Researcher: The target is an SDR family NAD(P)-dependent oxidoreductase from Paenibacillus, possibly just one domain of it, and the binder is a 65-residue minibinder.

Target sequence: MDMLIHNAAILGSITDHIRGPLNIAEMAEVFNVNTLGSLRVTQAMLPLLLQGQTKLIVDISSEAGSIKQCSRDGWFAYCVSKAALNMQARLIHNRLKQEGGQVILVHPGWVQSYMRGKLDASADLTPGASEQHIAARIDP

Starting binder sequence: SLRRAVIISAEILRALARAPDASLRRARLTADPTGRPDEIELTFRLEYDDGSRRTERFTAKLVRQ

Backbone model:
Amino acid sequence: MDMLIHNAAILGSITDHIRGPLNIAEMAEVFNVNTLGSLRVTQAMLPLLLQGQTKLIVDISSEAGSIKQCSRDGWFAYCVSKAALNMQARLIHNRLKQEGGQVILVHPGWVQSYMRGKLDASADLTPGASEQHIAARIDP
Amino acid sequence: SLRRAVIISAEILRALARAPDASLRRARLTADPTGRPDEIELTFRLEYDDGSRRTERFTAKLVRQ
């Protein structure tokens, strides 16, 4: 196996804000699925990934998880889970680079373009754009 | 060269998030063909700190490029 693509997240509430009710149990569930779920799958699949040539993990990035760029005042479950996922991706990347592996963050449209054959995986593993535009580098 | 990518869905993440209260100690994965070229069967064998075990099977999308 050469690539592991995490093409999944759940949202939770999109109508919340700090002055209204917050569903803490839902926030914990979304974190358990989006952040810890991705961690569980990655850890289980890592031996198979490291036997491949590319050794690449692909996570979906969003400005919702960017501390620098997020301007939202709600979506607490989703935004917090994505910020945690981005930090988790950094920790995994820093370890895997010693073993010839890497983690990249891509925009939501990247997976569909890859599945359609519009991307060369070798060229797309070294993106030419900053996190601020198409986010393919791990930076808080 | 031909590259093999496995795509993880929300169904897989949700299923593994419903693990028992015991801490997950170990997860082992095997991958087997399904007879369809765009699919792969993932078998997760899960072991928990209380000694309990669970097996989860999923059909995942396989992309070759």
């Amino acid at each position: 196996m050469d690539m592991l693509i995490h093409n999944a997240a759940i949202l939770g509430s999109i109508t919340d804000h700090i002055r209204g009710p917050l569903n803490i149990a839902e926030m914990a569930e979304v974190f358990n699925v989006n952040t810890l779920g991705s961690l569980r799958v990655t850890q289980a699949m890592l031996p198979l990934l490291l036997q491949g040539q590319t050794k690449l993990i692909v996570d979906i990035s969003s400005e919702a998880g960017s501390i620098k760029q997020c301007s939202r005042d709600g979506w607490f479950a989703y935004c917090v889970s994505k910020a945690a996922l981005n930090m988790q991706a950094r920790l995994i990347h820093n370890r895997l680079k010693q073993e010839g592996g890497q983690v990249i963050l891509v925009h939501p449209g990247w997976v569909q373009s890859y599945m359609r054959g519009k991307l060369d995986a070798s060229a797309d593993l070294t993106p030419g754009a900053s996190e601020q535009h198409i986010a393919a580098r791990i930076d808080p | 060269s031909l590259r093999r990518a496995v795509i993880i869905s929300a169904e897989i993440l949700r299923a593994l998030a419903r693990a028992p209260d015991a801490s997950l100690r170990r997860a082992r994965l095997t991958a087997d063909p399904t007879g369809r070229p765009d699919e792969i069967e993932l078998t997760f064998r899960l072991e928990y700190d209380d000694g309990s075990r669970r097996t989860e099977r999923f059909t995942a999308k396989l992309v070759r490029q």

What does the site look like?

Modeller: All structures and outcomes here are computational predictions, with no assay behind them. The binder's first strand pairs with the edge of the target's sheet, making backbone hydrogen bonds from binder R4, V6 and I8 to the target stretch from D2 to N7. On one side of that pairing, the binder's helix and middle strands meet a target helix carrying V33, G37, V41, A44 and M45. On the other, the binder's first and last strands reach target Y114 and M115.

Researcher: What happens with F44I and V63L together?

Modeller: Predicted affinity is lower than for the starting design, which is the incumbent. Binder F44, in the third strand, rests on target A44, and binder V63, in the fourth, lies against target Y114. The variant has no reliable placement on the target, so its new contacts are unknown. Losing a flat ring and lengthening a compact side chain could each disturb the fit, and their effects can't be separated.

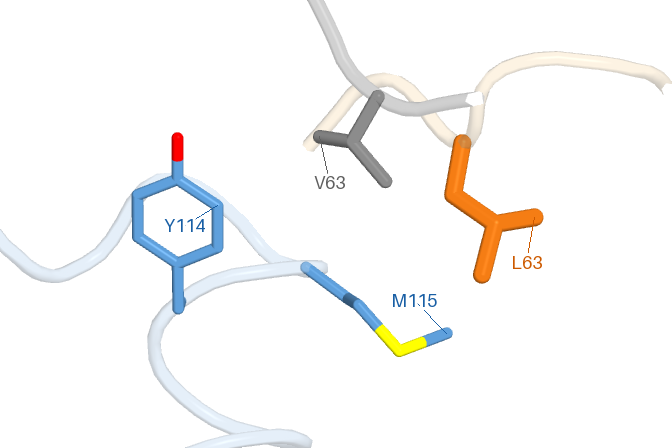
V63L is overlaid on the incumbent's pose near target Y114 and M115, with the old side chain gray, the new one orange and target residues blue. Each close-up shows one of several predicted models, with close polar atoms joined by dashes; a bond that most other predictions lack is treated as absent in the text.

Researcher: And L13V with L29M?

Modeller: That pair is expected to hurt. L13, in the binder's helix, covers target G37, while L29, in its second strand, meets target A44, M45 and L48. Glycine leaves room on a helix surface that valine may be too short to fill, and methionine is more flexible than leucine. Either might matter, but the variant's position is too uncertain to tell.

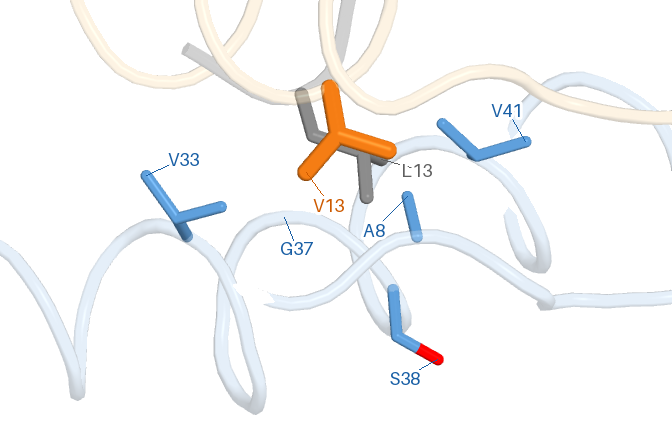
L13V is shown with target A8, V33, G37, S38 and V41.

Researcher: What about F44L plus R64E?

Modeller: Predicted affinity falls, and no dependable binding arrangement emerges. Leucine removes the aromatic ring that lies on target A44. Binder R64, in the last strand, has no lasting contact with the target, though reversing its charge could affect the binder itself. Both variants that replace F44 fare worse, which suggests the ring is useful, but each carries a second substitution.

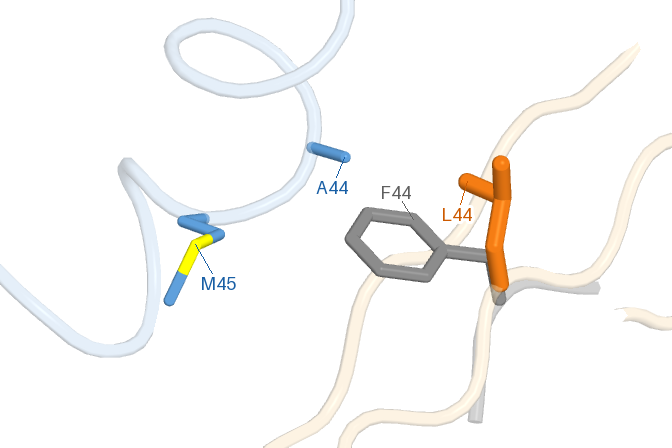
F44L is overlaid on the incumbent's pose beside target A44 and M45.

Researcher: How does R14Y do alone?

Modeller: It is expected to hurt. R14 extends from the binder's helix to target I10 and V33. Arginine can lay its flexible carbon chain on such hydrophobic groups while keeping its charge in water. A rigid tyrosine ring may be unable to follow that path, though the prediction doesn't settle where this variant sits.

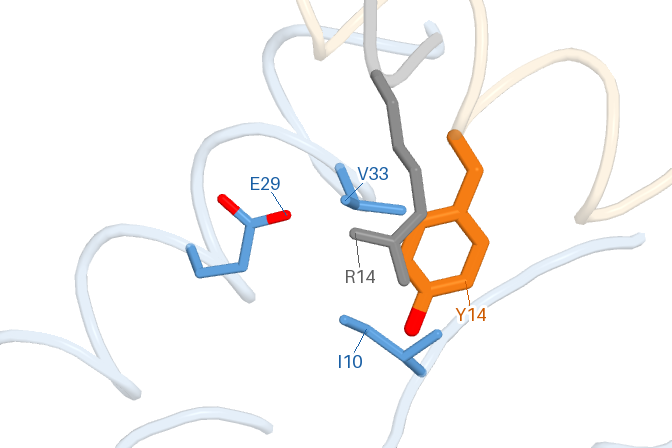
R14Y appears with target I10, E29 and V33.

Researcher: Further along that helix, what does A17V do?

Modeller: Predicted affinity is lower. Binder A17 nestles against target N32 and V33, close enough for a backbone hydrogen bond to N32. The variant can't be placed with confidence. My inference is that branched valine crowds this close approach, and it also suits a helix less well than alanine.

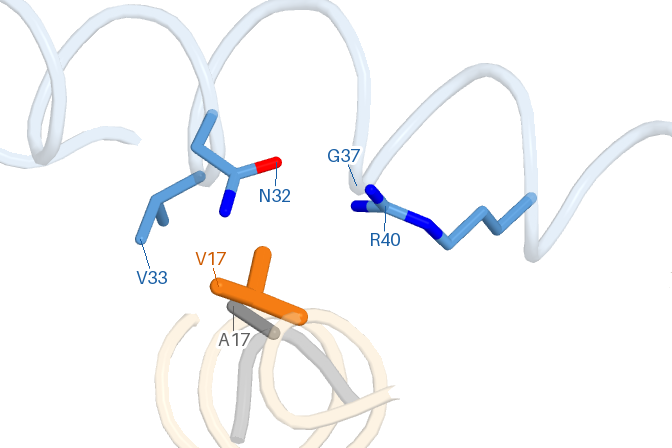
A17V is shown among target N32, V33, G37 and R40.

Researcher: And L16I, next door?

Modeller: This substitution is expected to hurt too. Binder L16 only grazes target R40 and V41, so its contacts explain little, and the variant has no trustworthy pose. Isoleucine has the same size but branches nearer the backbone, which might disturb the binder's helix or its core.

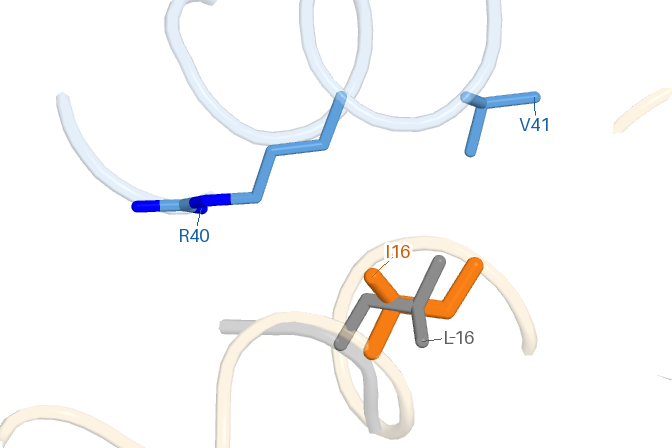
L16I is shown beside target R40 and V41.

Researcher: What comes of K61S with Q65M?

Modeller: Together they lower predicted affinity and leave the binding mode unresolved. Both lie in the binder's last strand. K61 brushes target M115, while Q65 lies against target Y114 and hydrogen bonds to its backbone. Serine gives up lysine's reach and charge, and methionine lacks glutamine's polar amide. The loss could come from either.

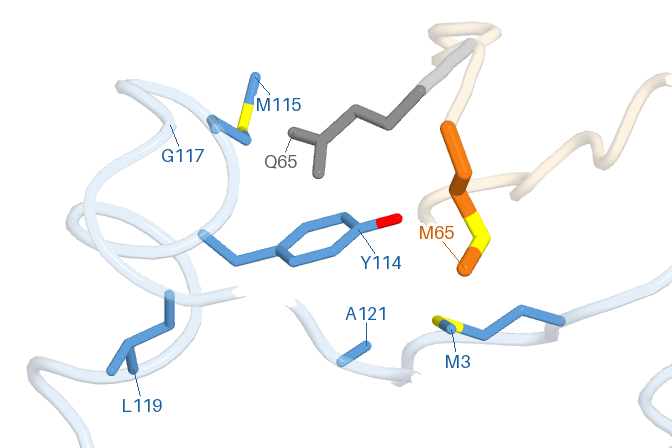
Q65M appears with nearby target residues including M3, Y114 and M115.

Researcher: How about A5V and L13Y?

Modeller: The combination is expected to hurt. Binder A5, in the pairing strand, sits against target M3 and Y114, and binder L13 lies over target G37. Both substitutions add bulk at existing contacts, so crowding is plausible, but there is no reliable pose to confirm it. Position 13 has now fared worse with both a smaller and a larger residue, though always alongside another change.

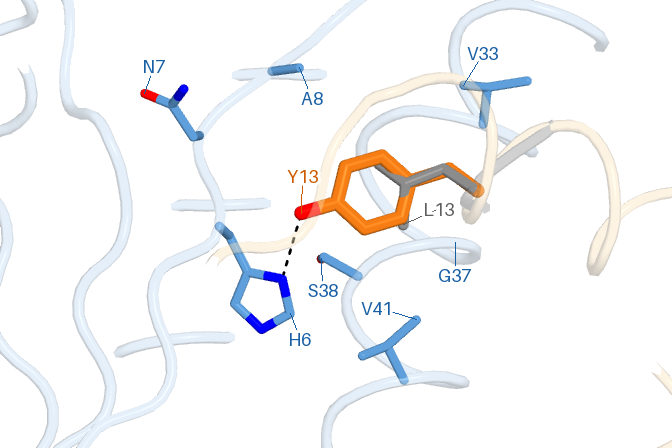
L13Y is shown with surrounding target residues including A8, V33, G37 and S38.

Researcher: What does A17P give?

Modeller: Lower predicted affinity, with no settled docking. Proline lacks the amide hydrogen that a helix normally uses and restricts the backbone, which could displace the binder from target N32 and V33. Considering valine as well, I infer that this position favors a small residue that is comfortable in a helix.

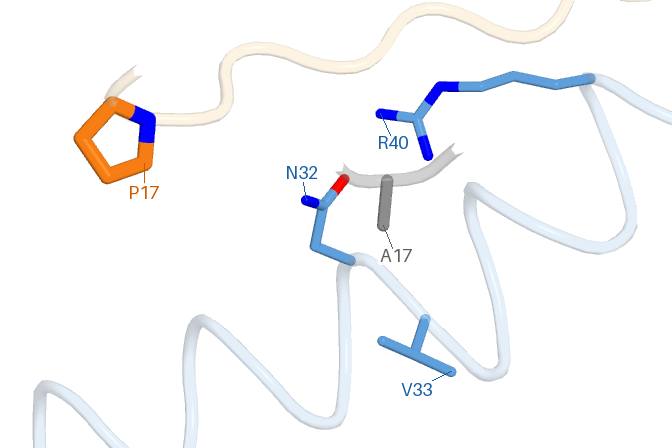
A17P is overlaid on the incumbent's pose near target N32, V33 and R40.

Researcher: Back in the first strand, what about I8L?

Modeller: It is expected to hurt. Binder I8 makes backbone hydrogen bonds with target I5 and N7, while its side chain meets target L4, V41 and M45. It thus links the strand pairing to the hydrophobic face of the target helix. The leucine variant finds no convincing position, perhaps because isoleucine's branching better suits both a strand and this space.

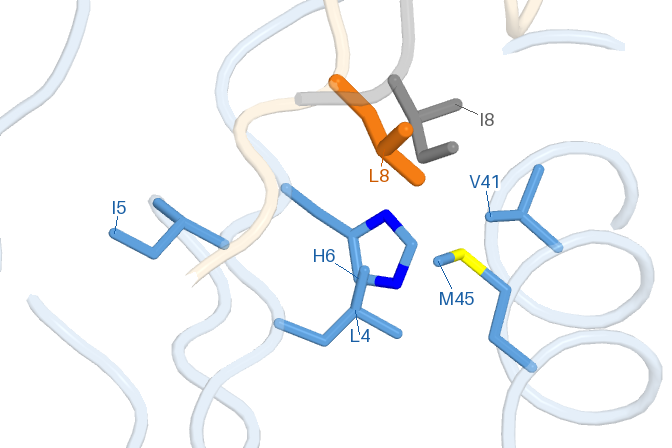
I8L is shown with target L4, I5, H6, V41 and M45.

Researcher: And K61I by itself?

Modeller: Predicted affinity drops. Binder K61 has only a glancing contact with target M115, and the variant's placement is uncertain, so the contacts don't account for it. Both isoleucine and the earlier serine remove a long, charged side chain, which may be the relevant loss.

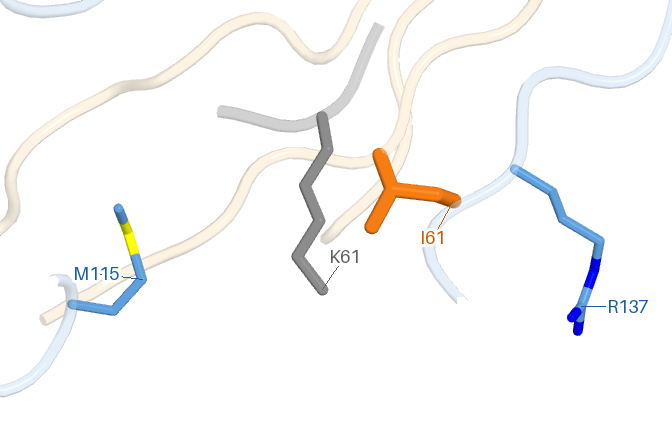
K61I appears with target M115 and R137.

Researcher: How does R14N compare?

Modeller: It is expected to hurt, and again the complex is poorly defined. Asparagine is short and polar, a weak substitute for arginine's carbon chain against target I10 and V33. Like tyrosine, it also removes a positive charge and is less favorable in a helix, so several explanations fit both variants.

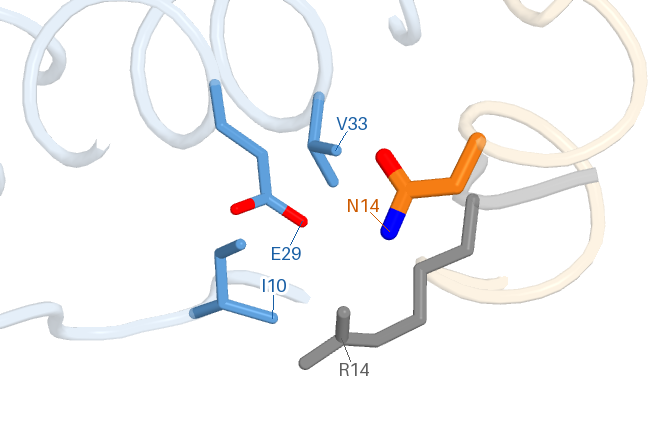
R14N is overlaid on the incumbent's pose near target I10, E29 and V33.

Researcher: What happens with A10L and P33E?

Modeller: Predicted affinity is much higher, and this variant becomes the incumbent. In the binder's helix, A10 only skims target A8, whereas L10 presses against both A8 and I10 of the target loop. Binder position 33 lies in a loop and makes no steady target contact as proline or glutamate.

The surroundings adjust too. Binder L13 gains target S38, and binder L16 settles against target R40 and V41. Meanwhile binder V6 loses target M45, binder R14 loses target I10, and binder I8 loses its backbone bond with target N7. Leucine filling a hydrophobic gap is an appealing explanation, but neither substitution appears alone, and P33E could contribute through loop shape or charge.

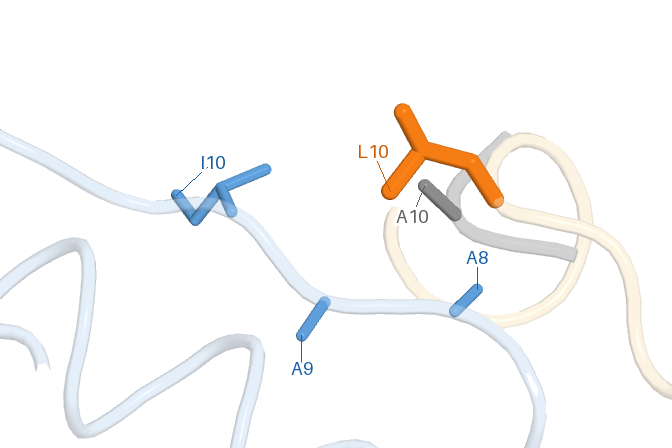
A10L is shown against target A8, A9 and I10.

Researcher: With both carried forward, what does P20T do?

Modeller: It is expected to help, and it joins the incumbent. Binder position 20, at the start of the second strand, makes only slight contact with target R40 before and after, so the contacts don't explain the gain. Threonine restores a backbone amide hydrogen and suits strands, which may let this part of the binder sit more comfortably.

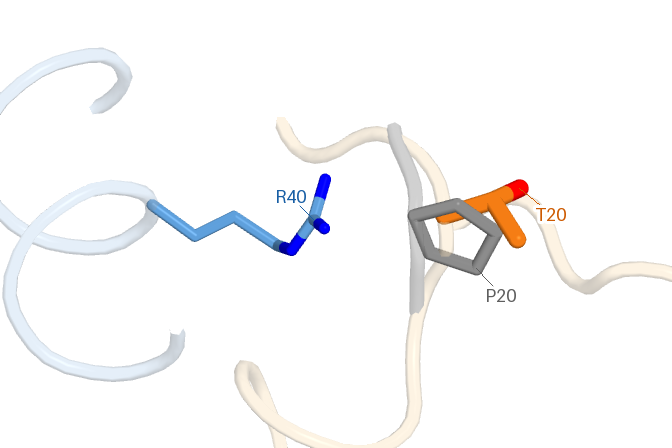
P20T is shown beside target R40.

Researcher: What about L2R on that background?

Modeller: Predicted affinity is essentially unchanged, so the incumbent stays. Near the start of the binder's first strand, leucine and arginine alike just brush target D2, although neighboring binder R3 gains contact with it. A positive charge near an aspartate looks attractive, but the new arginine forms no salt bridge with it.

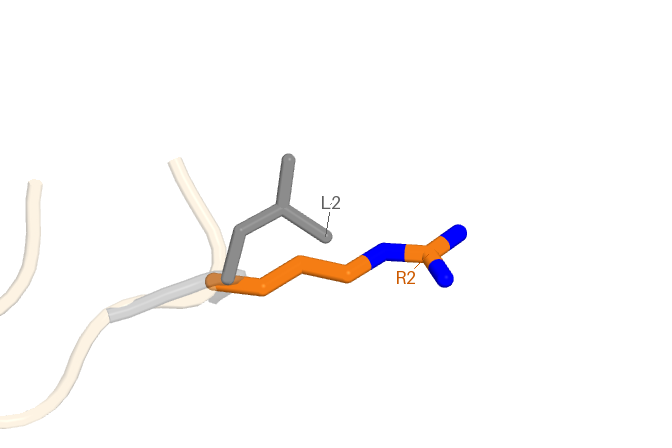
L2R is shown with no target residue close enough to be drawn.

Researcher: And D21W?

Modeller: That substitution is expected to hurt. Binder position 21, in the second strand, has no persistent target contact as either residue, so the contacts offer no explanation. Possibly the aspartate's charge is useful, or the large tryptophan ring is awkward with no target surface to cover it.

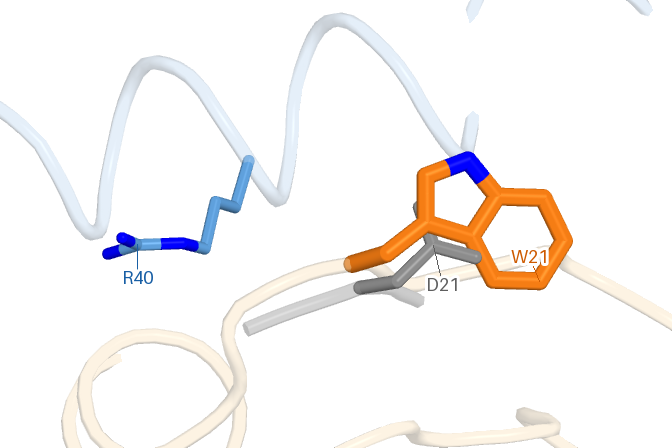
D21W appears with target R40.

Researcher: Along the same strand, how does A27E fare?

Modeller: It makes no appreciable difference to predicted affinity and isn't kept. Binder A27 scarcely reaches target L48, while the longer glutamate lies against it. Any benefit from that contact may be offset by bringing a charged group near a hydrophobic side chain.

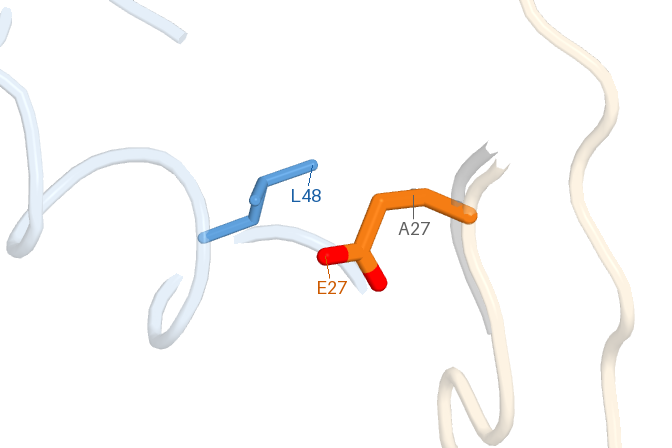
A27E is shown beside target L48.

Researcher: What if L2R comes with Q65V?

Modeller: Predicted affinity stays about level, and neither substitution is retained. Binder R2 still only skims target D2. At the binder's C-terminus, valine gives up glutamine's hydrogen bond to the backbone of target Y114, but keeps contact with that residue and adds target M3. Binder R3 gains contact with target D2 and a hydrogen bond to target T54, while binder K61 and V63 lose target M115 and Y114, respectively. These gains and losses may cancel. The glutamine's hydrogen bond appears dispensable here, so its loss needn't explain the earlier K61S and Q65M result.

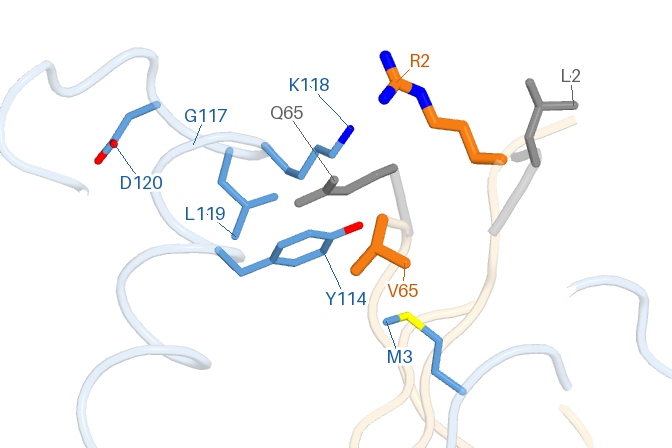
The Q65V and L2R variant is shown with target residues including M3, Y114, L119 and D120.

Researcher: What does D32R do?

Modeller: Predicted affinity is far lower, and the variant has no credible placement on the target. Binder D32 sits in a loop with no steady target contact, so the interface doesn't explain this. Aspartate often steadies turns by hydrogen bonding to nearby backbone. Replacing it might unsettle the loop, or the charge reversal itself might be unfavorable.

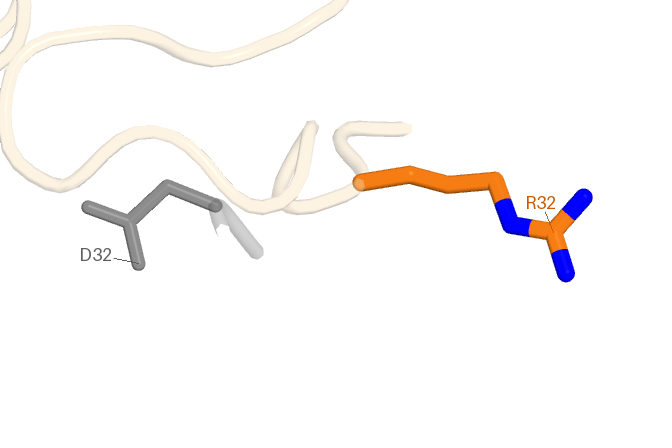
D32R is overlaid on the incumbent's pose, with no target residue close enough to be drawn.

Researcher: Which design comes out best overall?

Modeller: The one carrying A10L, P20T and P33E. Its predicted affinity is much higher than the starting design's, and its interface is modelled with confidence.

Final binder sequence: SLRRAVIISLEILRALARATDASLRRARLTADETGRPDEIELTFRLEYDDGSRRTERFTAKLVRQ

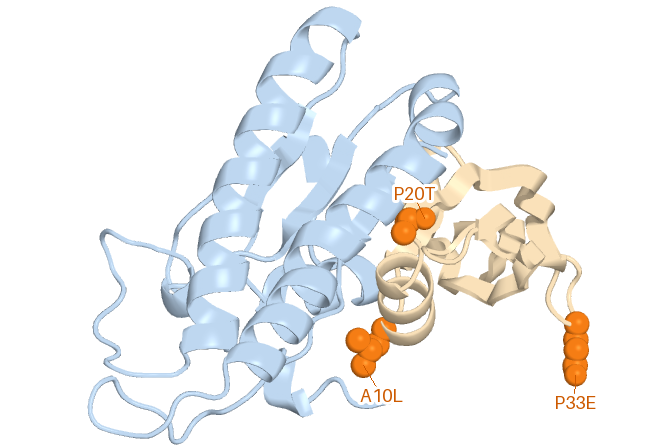
The whole final complex is shown with the target pale blue, the binder pale orange and the side chains that differ from the start as orange spheres.

Researcher: So what does this target want from a binder?

Modeller: The predictions favor a strand paired with the target's sheet edge through the backbone of binder R4, V6 and I8, with hydrophobic contacts on both sides. Isoleucine is preferred at binder position 8, against target L4 and V41. In the final model, binder A5, I7, K61, V63 and Q65 cover the patch around target Y114 and M115, and binder R3 forms a salt bridge with target D120.

In the binder's helix, the favored pattern is leucine at 10 against target A8 and I10, leucine at 13 over target G37, leucine at 16 against target R40 and V41, and a small alanine at 17 by target N32 and V33. Binder L24, L42 and F44 add nonpolar cover across target A44, M45 and L48. Support for L10, L13 and F44 rests on their contacts and on paired substitutions only.

Where the binder hardly meets the target, the predictions favor threonine over proline at 20 and keeping D21 and especially D32. They disfavor valine or proline at 17, swapping leucine and isoleucine at 8 or 16, and the replacements tried for R14 and K61, although those results all come from the starting background. Extra charge at binder positions 2 or 27 brings no predicted gain.